Mutating a minibinder against TsaE

The target was the tRNA threonylcarbamoyladenosine biosynthesis protein TsaE from an unclassified Candidatus Omnitrophota bacterium.

Target sequence: MRYVTKSPEQTLKLGYRLGKKIKSGNVVALIGELGAGKTVFTKGIAKALGVKGYEYVNSPSFVIVKVYRAKKTSLYHFDFYRLKSSSDLATVGYEDYFYSDGVSVVEWADRAMDVLPDKHISVKFKHLGNNKREIAVEKSKCKNKKLQYKIF

Starting binder: SEEDRRRLEEHKRLLPSVRIERRGGKVIVTPDPEIVEKEVKALGLTPEEGLRILEEMDRFAAA

Structure prediction before any mutation:
């Protein structure tokens, strides 16, 4: 499904709505340019999972992963922006997060698509100008097949 | 660097609830956002200033 947001508050709300629908063990891949709303969207997911103080969820950009405990589950927030090689991911034990009963959110996931589980939710962000964003949410059963995913 | 370690220790005094773990030279950060919010307020800082401290901690820890 494609959605249009006109403000960070609308992007946060969209992330909240996805967060209310995602289940334990889900992996959410966020793909888009810098400033496209990936971190604001992640704050919405964190809010929906019951992370108190979710406004202090920030992109890990300089580290690979940040871990947040939530009321329903744990949130594992990855950022692949500065990823140099897949060995960086192996060092932090990314499989323990992706294949757990927690929820993983991966910013810049296109930097290492091959490490994501075949089943994941893909969220693609595009700038539309005038503070508008197009946000496309799809559910993948394998890397080469995308299925429509409705938030609303 | 030693300067980055010093700056990290200064920031840890501001936000002591943030846990930092190293595995094979890579850094895992475990904030407690509810407690961070309380720590930021107790320091008289804005949310923006609190977020800046968090980002700097990540940067110094990764350096």
């Amino acid at each position: 499904m494609r959605y249009v947001t006109k403000s960070p508050e609308q992007t946060l709300k969209l992330g909240y709505r996805l967060g209310k629908k995602i289940k334990s063990g889900n992996v959410v891949a966020l793909i888009g340019e810098l400033g496209a709303g990936k971190t604001v969207f992640t704050k919405g997911i964190a809010k929906a999972l019951g992370v108190k103080g979710y406004e202090y969820v920030n992109s890990p950009s300089f580290v690979i992963v940040k871990v947040y405990r939530a009321k329903k589950t744990s949130l594992y927030h990855f950022d692949f922006y500065r990823l140099k090689s897949s060995s960086d991911l192996a060092t932090v034990g990314y499989e323990d997060y992706f294949y757990s009963d927690g929820v993983s959110v991966v910013e810049w996931a296109d930097r290492a698509m091959d490490v994501l589980p075949d089943k994941h939710i893909s969220v693609k962000f595009k700038h539309l100008g005038n503070n508008k964003r197009e946000i496309a949410v799809e559910k993948s059963k394998c890397k080469n097949k995308k299925l429509q995913y409705k938030i609303f | 660097s030693e300067e980055d370690r010093r700056r990290l220790e200064e920031h840890k005094r501001l936000l002591p609830s943030v846990r930092i773990e190293r595995r094979g030279g890579k850094v895992i950060v475990t904030p407690d956002p509810e407690i961070v919010e309380k720590e930021v307020k107790a320091l008289g800082l804005t949310p923006e200033e609190g977020l800046r401290i968090l980002e700097e901690m990540d940067r110094f820890a990764a350096a």

Every structure and every effect on binding here was computed, so take them as plausible estimates that nobody has measured.

1. We begin with A62W, which sent computed binding sharply down from the starting design, our first baseline. Ala62, on the binder's third helix, had rested against the target's Phe62. With tryptophan there, the complex could no longer be placed with confidence. Presumably the spot had room for a methyl group but not a double ring. The baseline stayed.

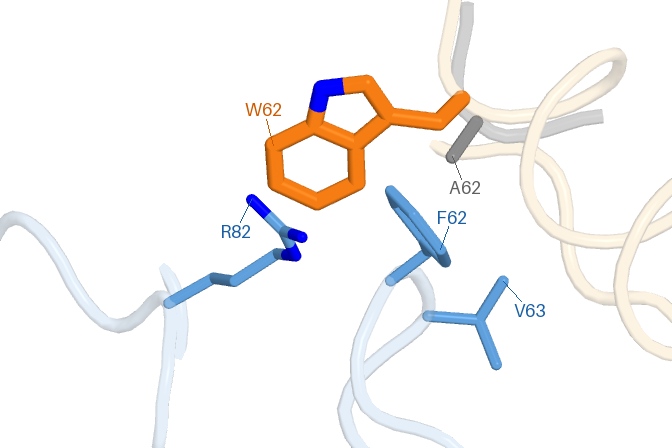
A62W beside target Phe62, Val63 and Arg82, with the old side chain gray, the new one orange and target residues blue, as in all the close-ups. Here and below, any dashes link polar atoms that lie close in one sampled model; a bond that most other predictions lack is treated as absent in the text.

2. S1G+P47K was predicted to improve binding and became the baseline. Binder position 1 had no lasting target contact either way. In the third helix, Pro47 had only grazed the target's Tyr56, whereas Lys47 lay against both Tyr56 and the target's Glu55, forming a salt bridge with the glutamate. The binder's Asp58 also reached target Val63. Lysine is the likelier contributor, though the mutations were not separated.

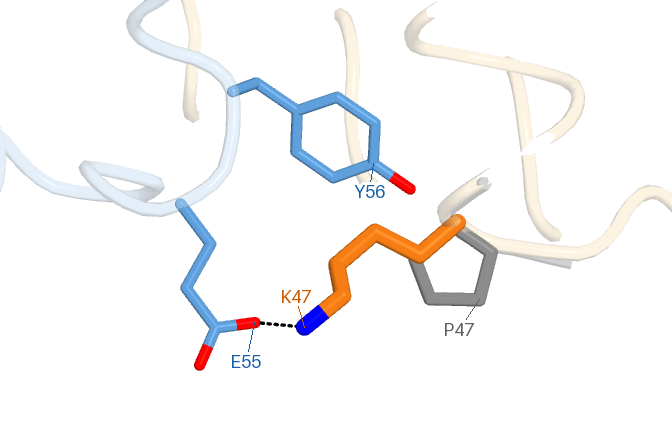
P47K with target Glu55 and Tyr56.

3. The next step, E55D, left computed binding essentially level. The binder's own Glu55, in the third helix, had leaned on target Phe62, and the shorter aspartate just brushed Phe62 and Asn58. That contact apparently mattered little. We stayed with glutamate.

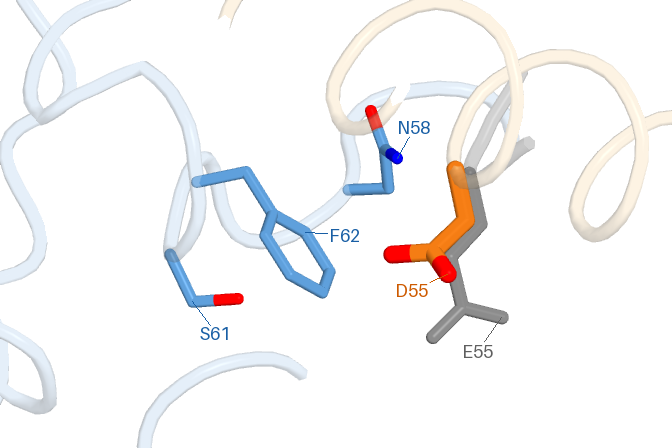
E55D with target Asn58, Ser61 and Phe62.

4. For L51R+L54F, the predicted effect was strongly negative. Both third-helix leucines had touched target Tyr56. Their replacements still did, and Phe54 extended to target Asn58 and Lys66. Elsewhere, the binder's Asp58 gained a hydrogen bond to Asn58, but its Pro31, Pro33 and Lys47 lost packing against target Lys66, Val51 and Glu55, respectively. The larger side chains may have nudged the binder out of place. Neither was kept.

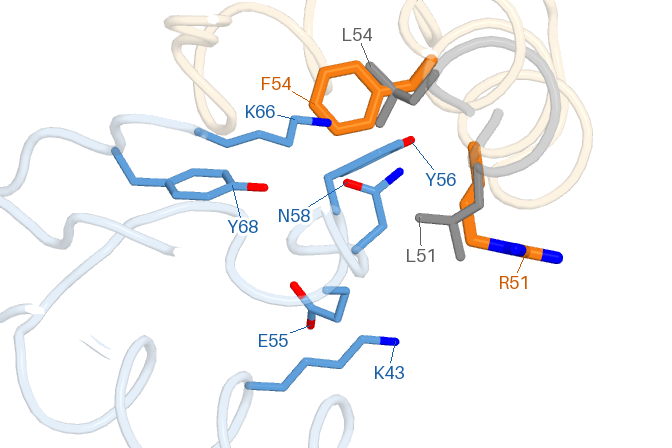
L51R+L54F with target Glu55, Tyr56, Asn58, Lys66 and Tyr68.

5. D58I was predicted to impair binding severely. From the third helix, the binder's Asp58 had touched target Val63 and formed a salt bridge with target Lys66. The isoleucine variant gave no dependable arrangement of the two proteins. A likely reason is that a hydrocarbon side chain offered the lysine's positive charge no partner. Aspartate remained.

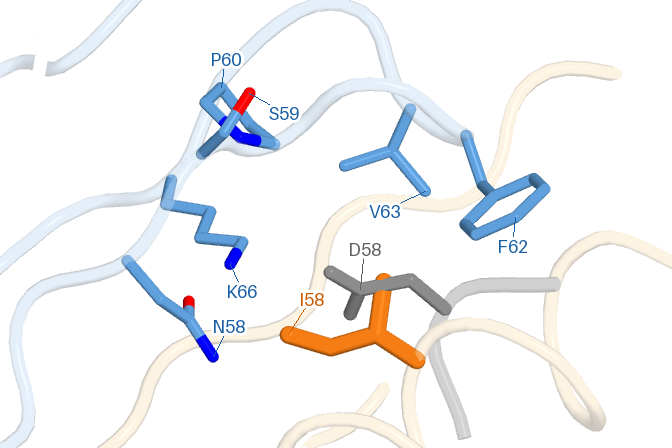
D58I with target Asn58, Phe62, Val63 and Lys66.

6. Computed binding also fell steeply with K26E+A62R. Lys26, on the binder's second strand, had made a salt bridge with target Asp88 and touched Thr91 and Val92, while Ala62 had met target Phe62. No trustworthy complex emerged. Glutamate would be expected to repel Asp88, and arginine put bulk where tryptophan had already fared badly. Either could have been responsible, and both were dropped.

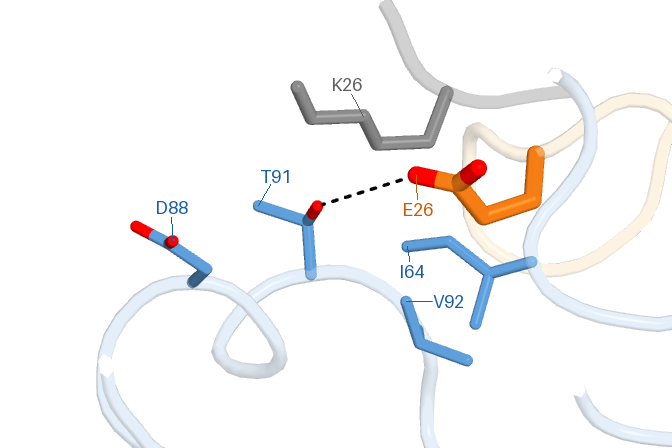
K26E with target Ile64, Asp88, Thr91 and Val92.

7. I28A, on its own, had a large negative predicted effect. The second-strand isoleucine had nestled against target Val65, which alanine hardly reached. The binder's Val27 and Val29 also lost contact with target Val63, and its Lys26 with Thr91, despite a new hydrogen bond from its Arg23 to target Tyr97. This suggests that Ile28 helped seat the whole strand, and it stayed.

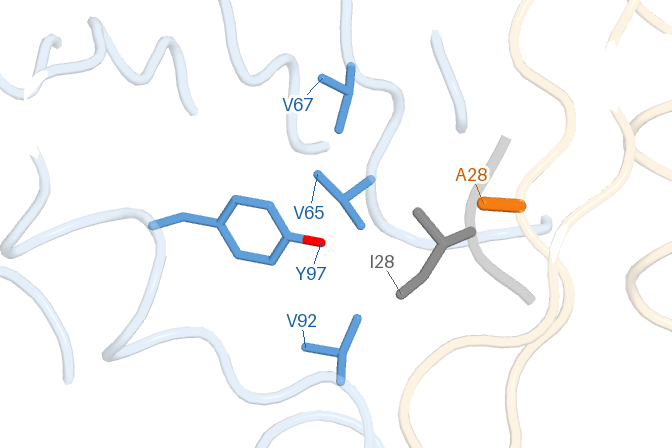
I28A with target Val65, Val67, Val92 and Tyr97.

8. With R23L+L51T, computed binding went far down. Arg23, on the binder's first strand, had touched target Val92 and hydrogen-bonded to its backbone, while leucine found no regular partner. Thr51 only skimmed target Tyr56 and Asn58. Farther along that helix, the binder's Glu55 and Asp58 lost their packing on target Phe62 and Val63. Both sites lost contacts, so this step could not apportion blame. The baseline held.

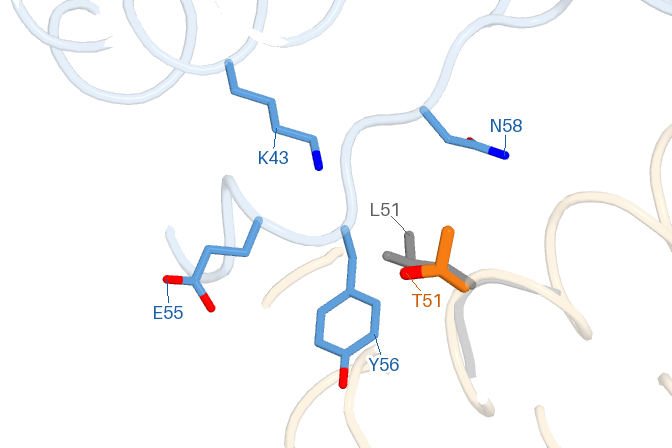
L51T with target Lys43, Glu55, Tyr56 and Asn58.

9. K47F was predicted to impair binding drastically and was discarded. The binder's Lys47 had offered a hydrocarbon stem to target Tyr56 and a positive tip to target Glu55. With phenylalanine, the binder's placement became uncertain. A rigid, uncharged ring probably could not do both jobs. Since the original proline had managed without a salt bridge, the ring's bulk may have mattered too.

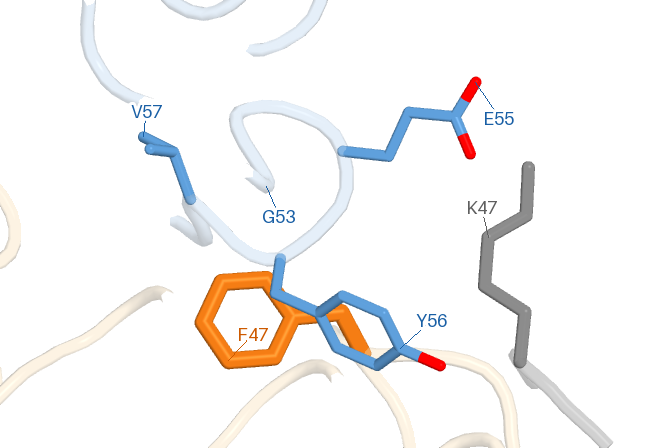
K47F laid onto the baseline's pose, with target Gly53, Glu55, Tyr56 and Val57.

10. Computed binding went up with P31L, giving us a new baseline. At the end of the binder's second strand, Pro31 had touched target Lys66 and Tyr68. Leucine kept the Tyr68 contact and made backbone hydrogen bonds with target Val67 and Arg69. The binder's Val27 gained a backbone bond to target Ile64, although its Lys26 lost Thr91. Proline has no backbone NH to donate, so replacing it plausibly let the strands pair more fully.

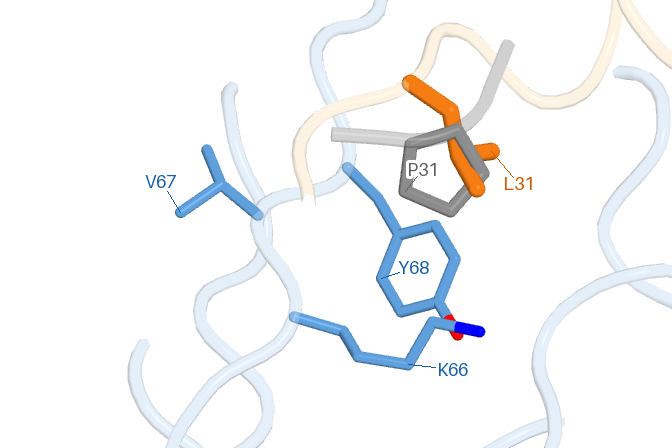
P31L with target Lys66, Val67 and Tyr68.

11. The predicted effect of R23Y+I28E was negative. The binder's Tyr23 traded arginine's hold on target Val92 for a backbone-mediated hydrogen bond with Thr91. Glu28 touched target Val65 and Val67 and hydrogen-bonded to Tyr97. However, the binder's Lys26 lost its salt bridge to Asp88, and its Val27 lost the backbone bond to Ile64. A charge among valines may have unsettled the strand, though Tyr23 could share the blame. Neither went forward.

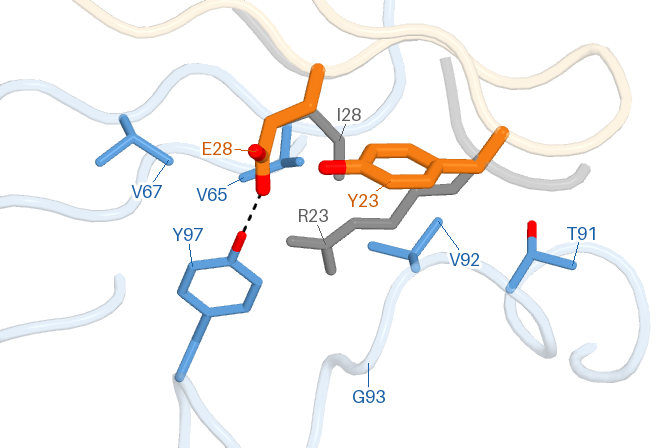
R23Y+I28E with target Val65, Val67, Thr91, Val92 and Tyr97.

12. R19E+K26H raised computed binding, and this pair became the baseline. Position 19, on the binder's first strand, engaged the target neither before nor after. His26 replaced lysine's salt bridge to target Asp88 with a hydrogen bond, kept contact with Val92 and added target Ile64. A polar ring may suit this partly acidic, partly greasy pocket, but an indirect contribution from Glu19 cannot be excluded.

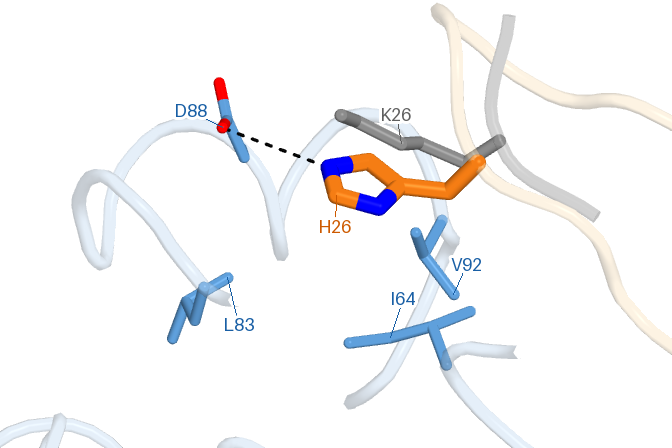
K26H with target Ile64, Leu83, Asp88 and Val92.

13. E37Q+R59A made no appreciable difference to computed binding. In the binder's second helix, Gln37 touched target Tyr56 as glutamate had. In the third, Ala59 still met target Phe62. Neither charge seemed essential, and the baseline was unchanged.

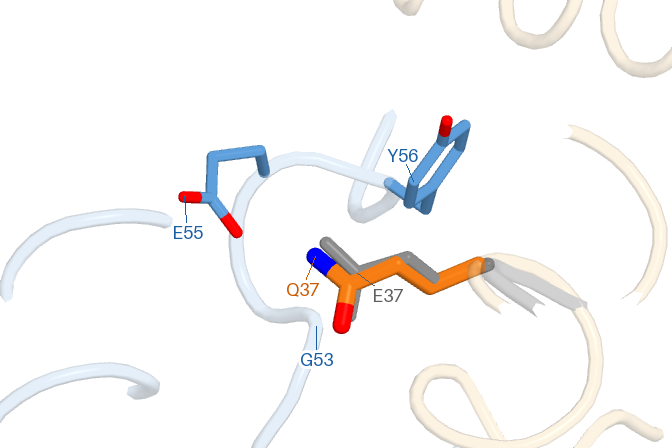
E37Q with target Gly53, Glu55 and Tyr56.

14. D32S+L54R was predicted to impair binding. Binder loop position 32 only glanced off target Arg69, with either side chain. Arg54 exchanged leucine's packing on target Tyr56 for hydrogen bonds to that residue's backbone and to Tyr68, bringing a positive charge close to target Lys66. The binder's Lys47 also lost its salt bridge, and its Asp58 lost contact with target Phe62. Repulsion and lost packing may have outweighed the new bonds. We kept neither mutation.

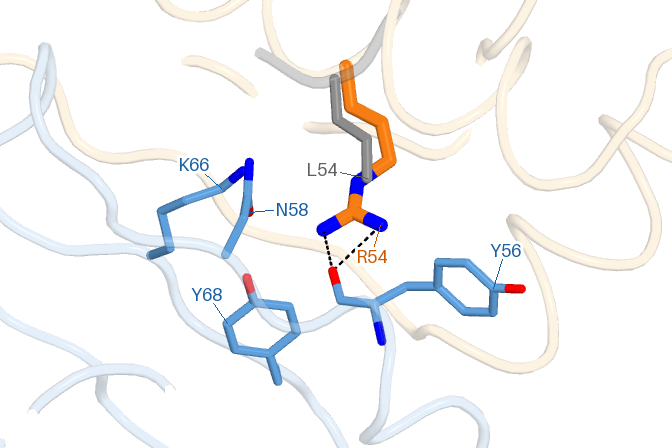
L54R with target Tyr56, Asn58, Lys66 and Tyr68.

15. Computed binding dropped a long way with I28N+E55S, so the baseline stood. The binder's Asn28 hydrogen-bonded to target Tyr97 but gave up Val65. Nearby, binder Arg23 and His26 lost packing on target Val92 and Asp88, and Val27 lost its backbone bond to Ile64. Binder position 55 stayed marginal to target Asn58 and Phe62. Given the result with alanine, losing Ile28 was probably the main cost.

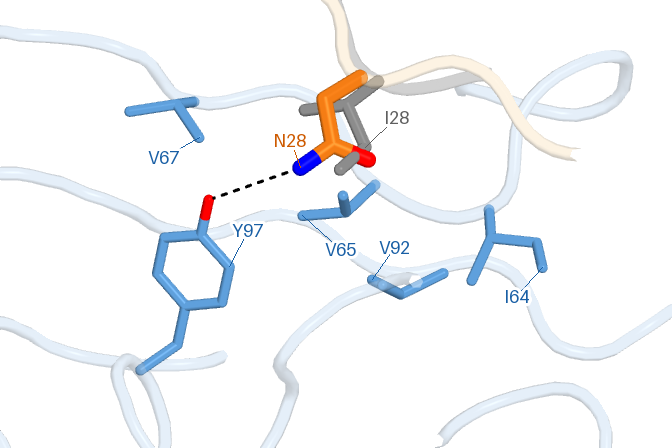
I28N with target Ile64, Val65, Val67, Val92 and Tyr97.

16. For V40M+L54H, the predicted effect was again negative. Both new side chains, on the binder's second and third helices, still touched target Tyr56. Yet the binder's Val36 lost that tyrosine and its Glu34 lost a backbone bond to target Lys52, while its Arg23 gained a hydrogen bond with Thr91. Perhaps the altered shapes shifted the second helix. The pair was set aside.

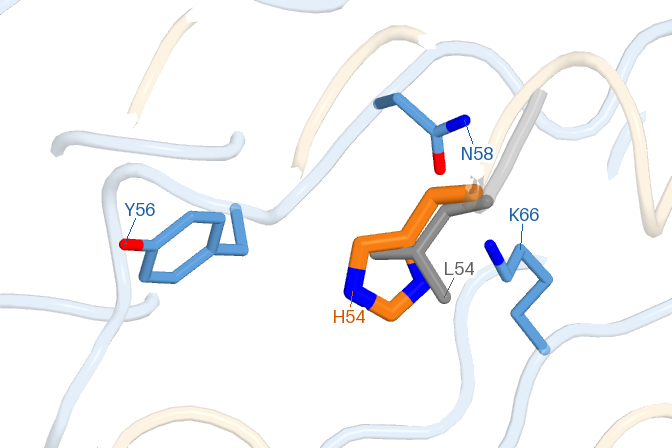
L54H with target Tyr56, Asn58 and Lys66.

17. V27A+L51W lowered computed binding and was not adopted. The binder's Ala27 preserved valine's contact with target Val63 and its backbone bond to Ile64. Trp51 stayed against target Tyr56 and added a hydrogen bond to the backbone of target Glu55. The contacts did not explain this decline.

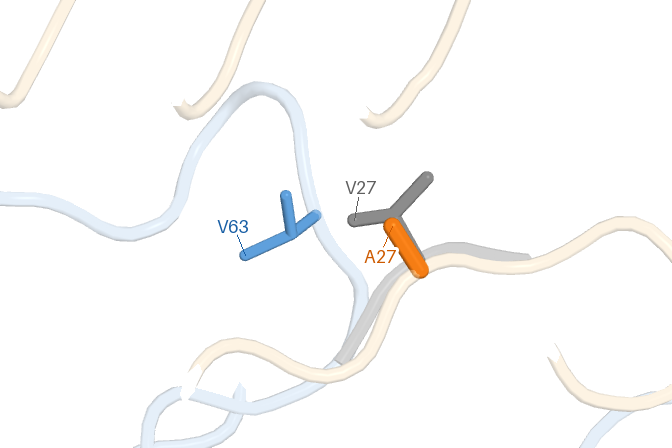
V27A with target Val63.

18. L31Y+L54F was predicted to impair binding heavily. The binder's Tyr31 retained leucine's contacts, touched target Lys66 and added hydrogen bonds to target Asn58 and the Tyr56 backbone. Binder Asp32 also settled against target Arg69. But Phe54 scarcely met Tyr56, and the binder's Asp58 lost packing against Lys66. The two new rings may have competed for the same space. Both leucines stayed.

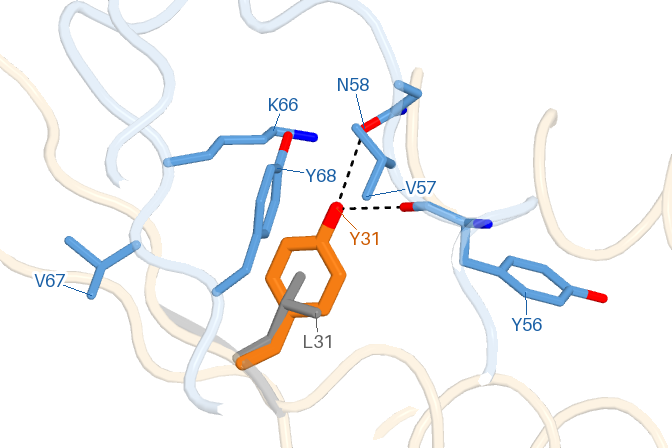
L31Y with target Tyr56, Asn58, Lys66, Val67 and Tyr68.

19. With R23L+L51Q, computed binding held roughly steady, as did the baseline. The binder's Leu23 lost target Val92 and just grazed Thr91. Gln51 kept target Tyr56 and hydrogen-bonded to the backbone of target Glu55. Binder Asp58 gained a hydrogen bond to target Asn58, while Lys47 slipped off Tyr56. Since Leu23 was tolerated here, the short threonine looks the likelier culprit in step 8, although the baselines differed.

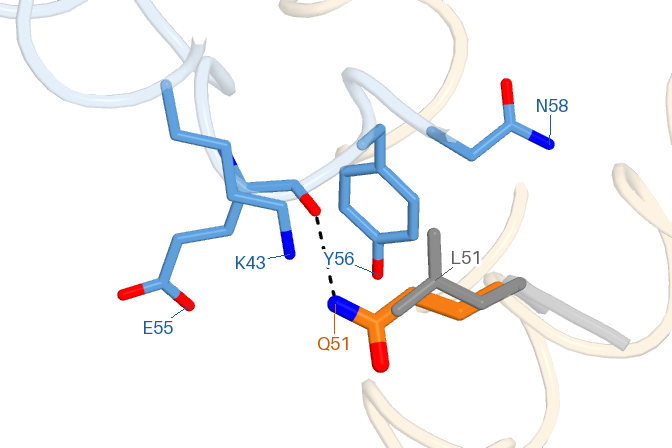
L51Q with target Lys43, Glu55, Tyr56 and Asn58.

The best design was therefore the one from step 12, carrying S1G+R19E+K26H+P31L+P47K. Its predicted binding was far better than that of the start, and its interface was modelled with confidence.

Final binder: GEEDRRRLEEHKRLLPSVEIERRGGHVIVTLDPEIVEKEVKALGLTKEEGLRILEEMDRFAAA

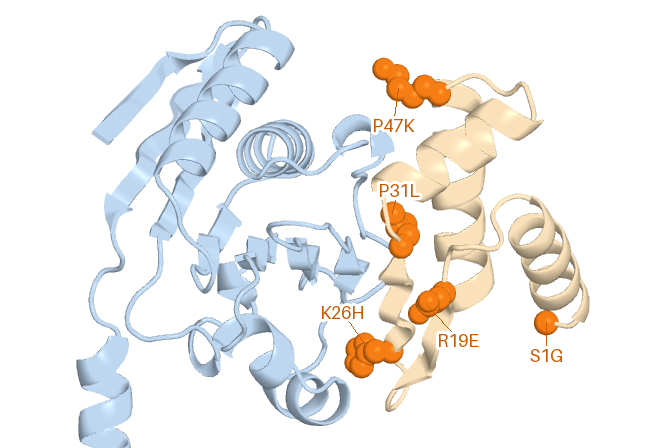
The whole final complex, with the target pale blue, the binder pale orange and the side chains that differ from the start as orange spheres.

So what did this target want? The predictions favored, first, a binder strand paired backbone to backbone with target residues Ile64 to Arg69, through binder positions 27, 29 and 31. Leucine at 31 served better than proline. Position 28 called for a substantial hydrophobic side chain against target Val65, and hydrogen bonds to Tyr97 were no substitute. At 26, the favored design had histidine, meeting both target Asp88 and the hydrophobic residues beside it.

Second, the predictions favored a close aliphatic fit around target Tyr56, from binder Val36, Val40, Leu51 and Leu54. Every variant that replaced Leu54 fared worse, although each carried another mutation. Position 51 appeared able to take glutamine, which still reached the tyrosine.

Third, they favored complementary charges, with binder Lys47 facing target Glu55 and binder Asp58 facing target Lys66, along with a small residue at binder position 62 beside target Phe62. Binder positions 23, 37, 55 and 59 looked more forgiving. The things to avoid, on these predictions, were small or polar residues at 28, bulk at 62, hydrophobic replacements for either salt bridge, and probably like charges beside target Asp88 or Lys66.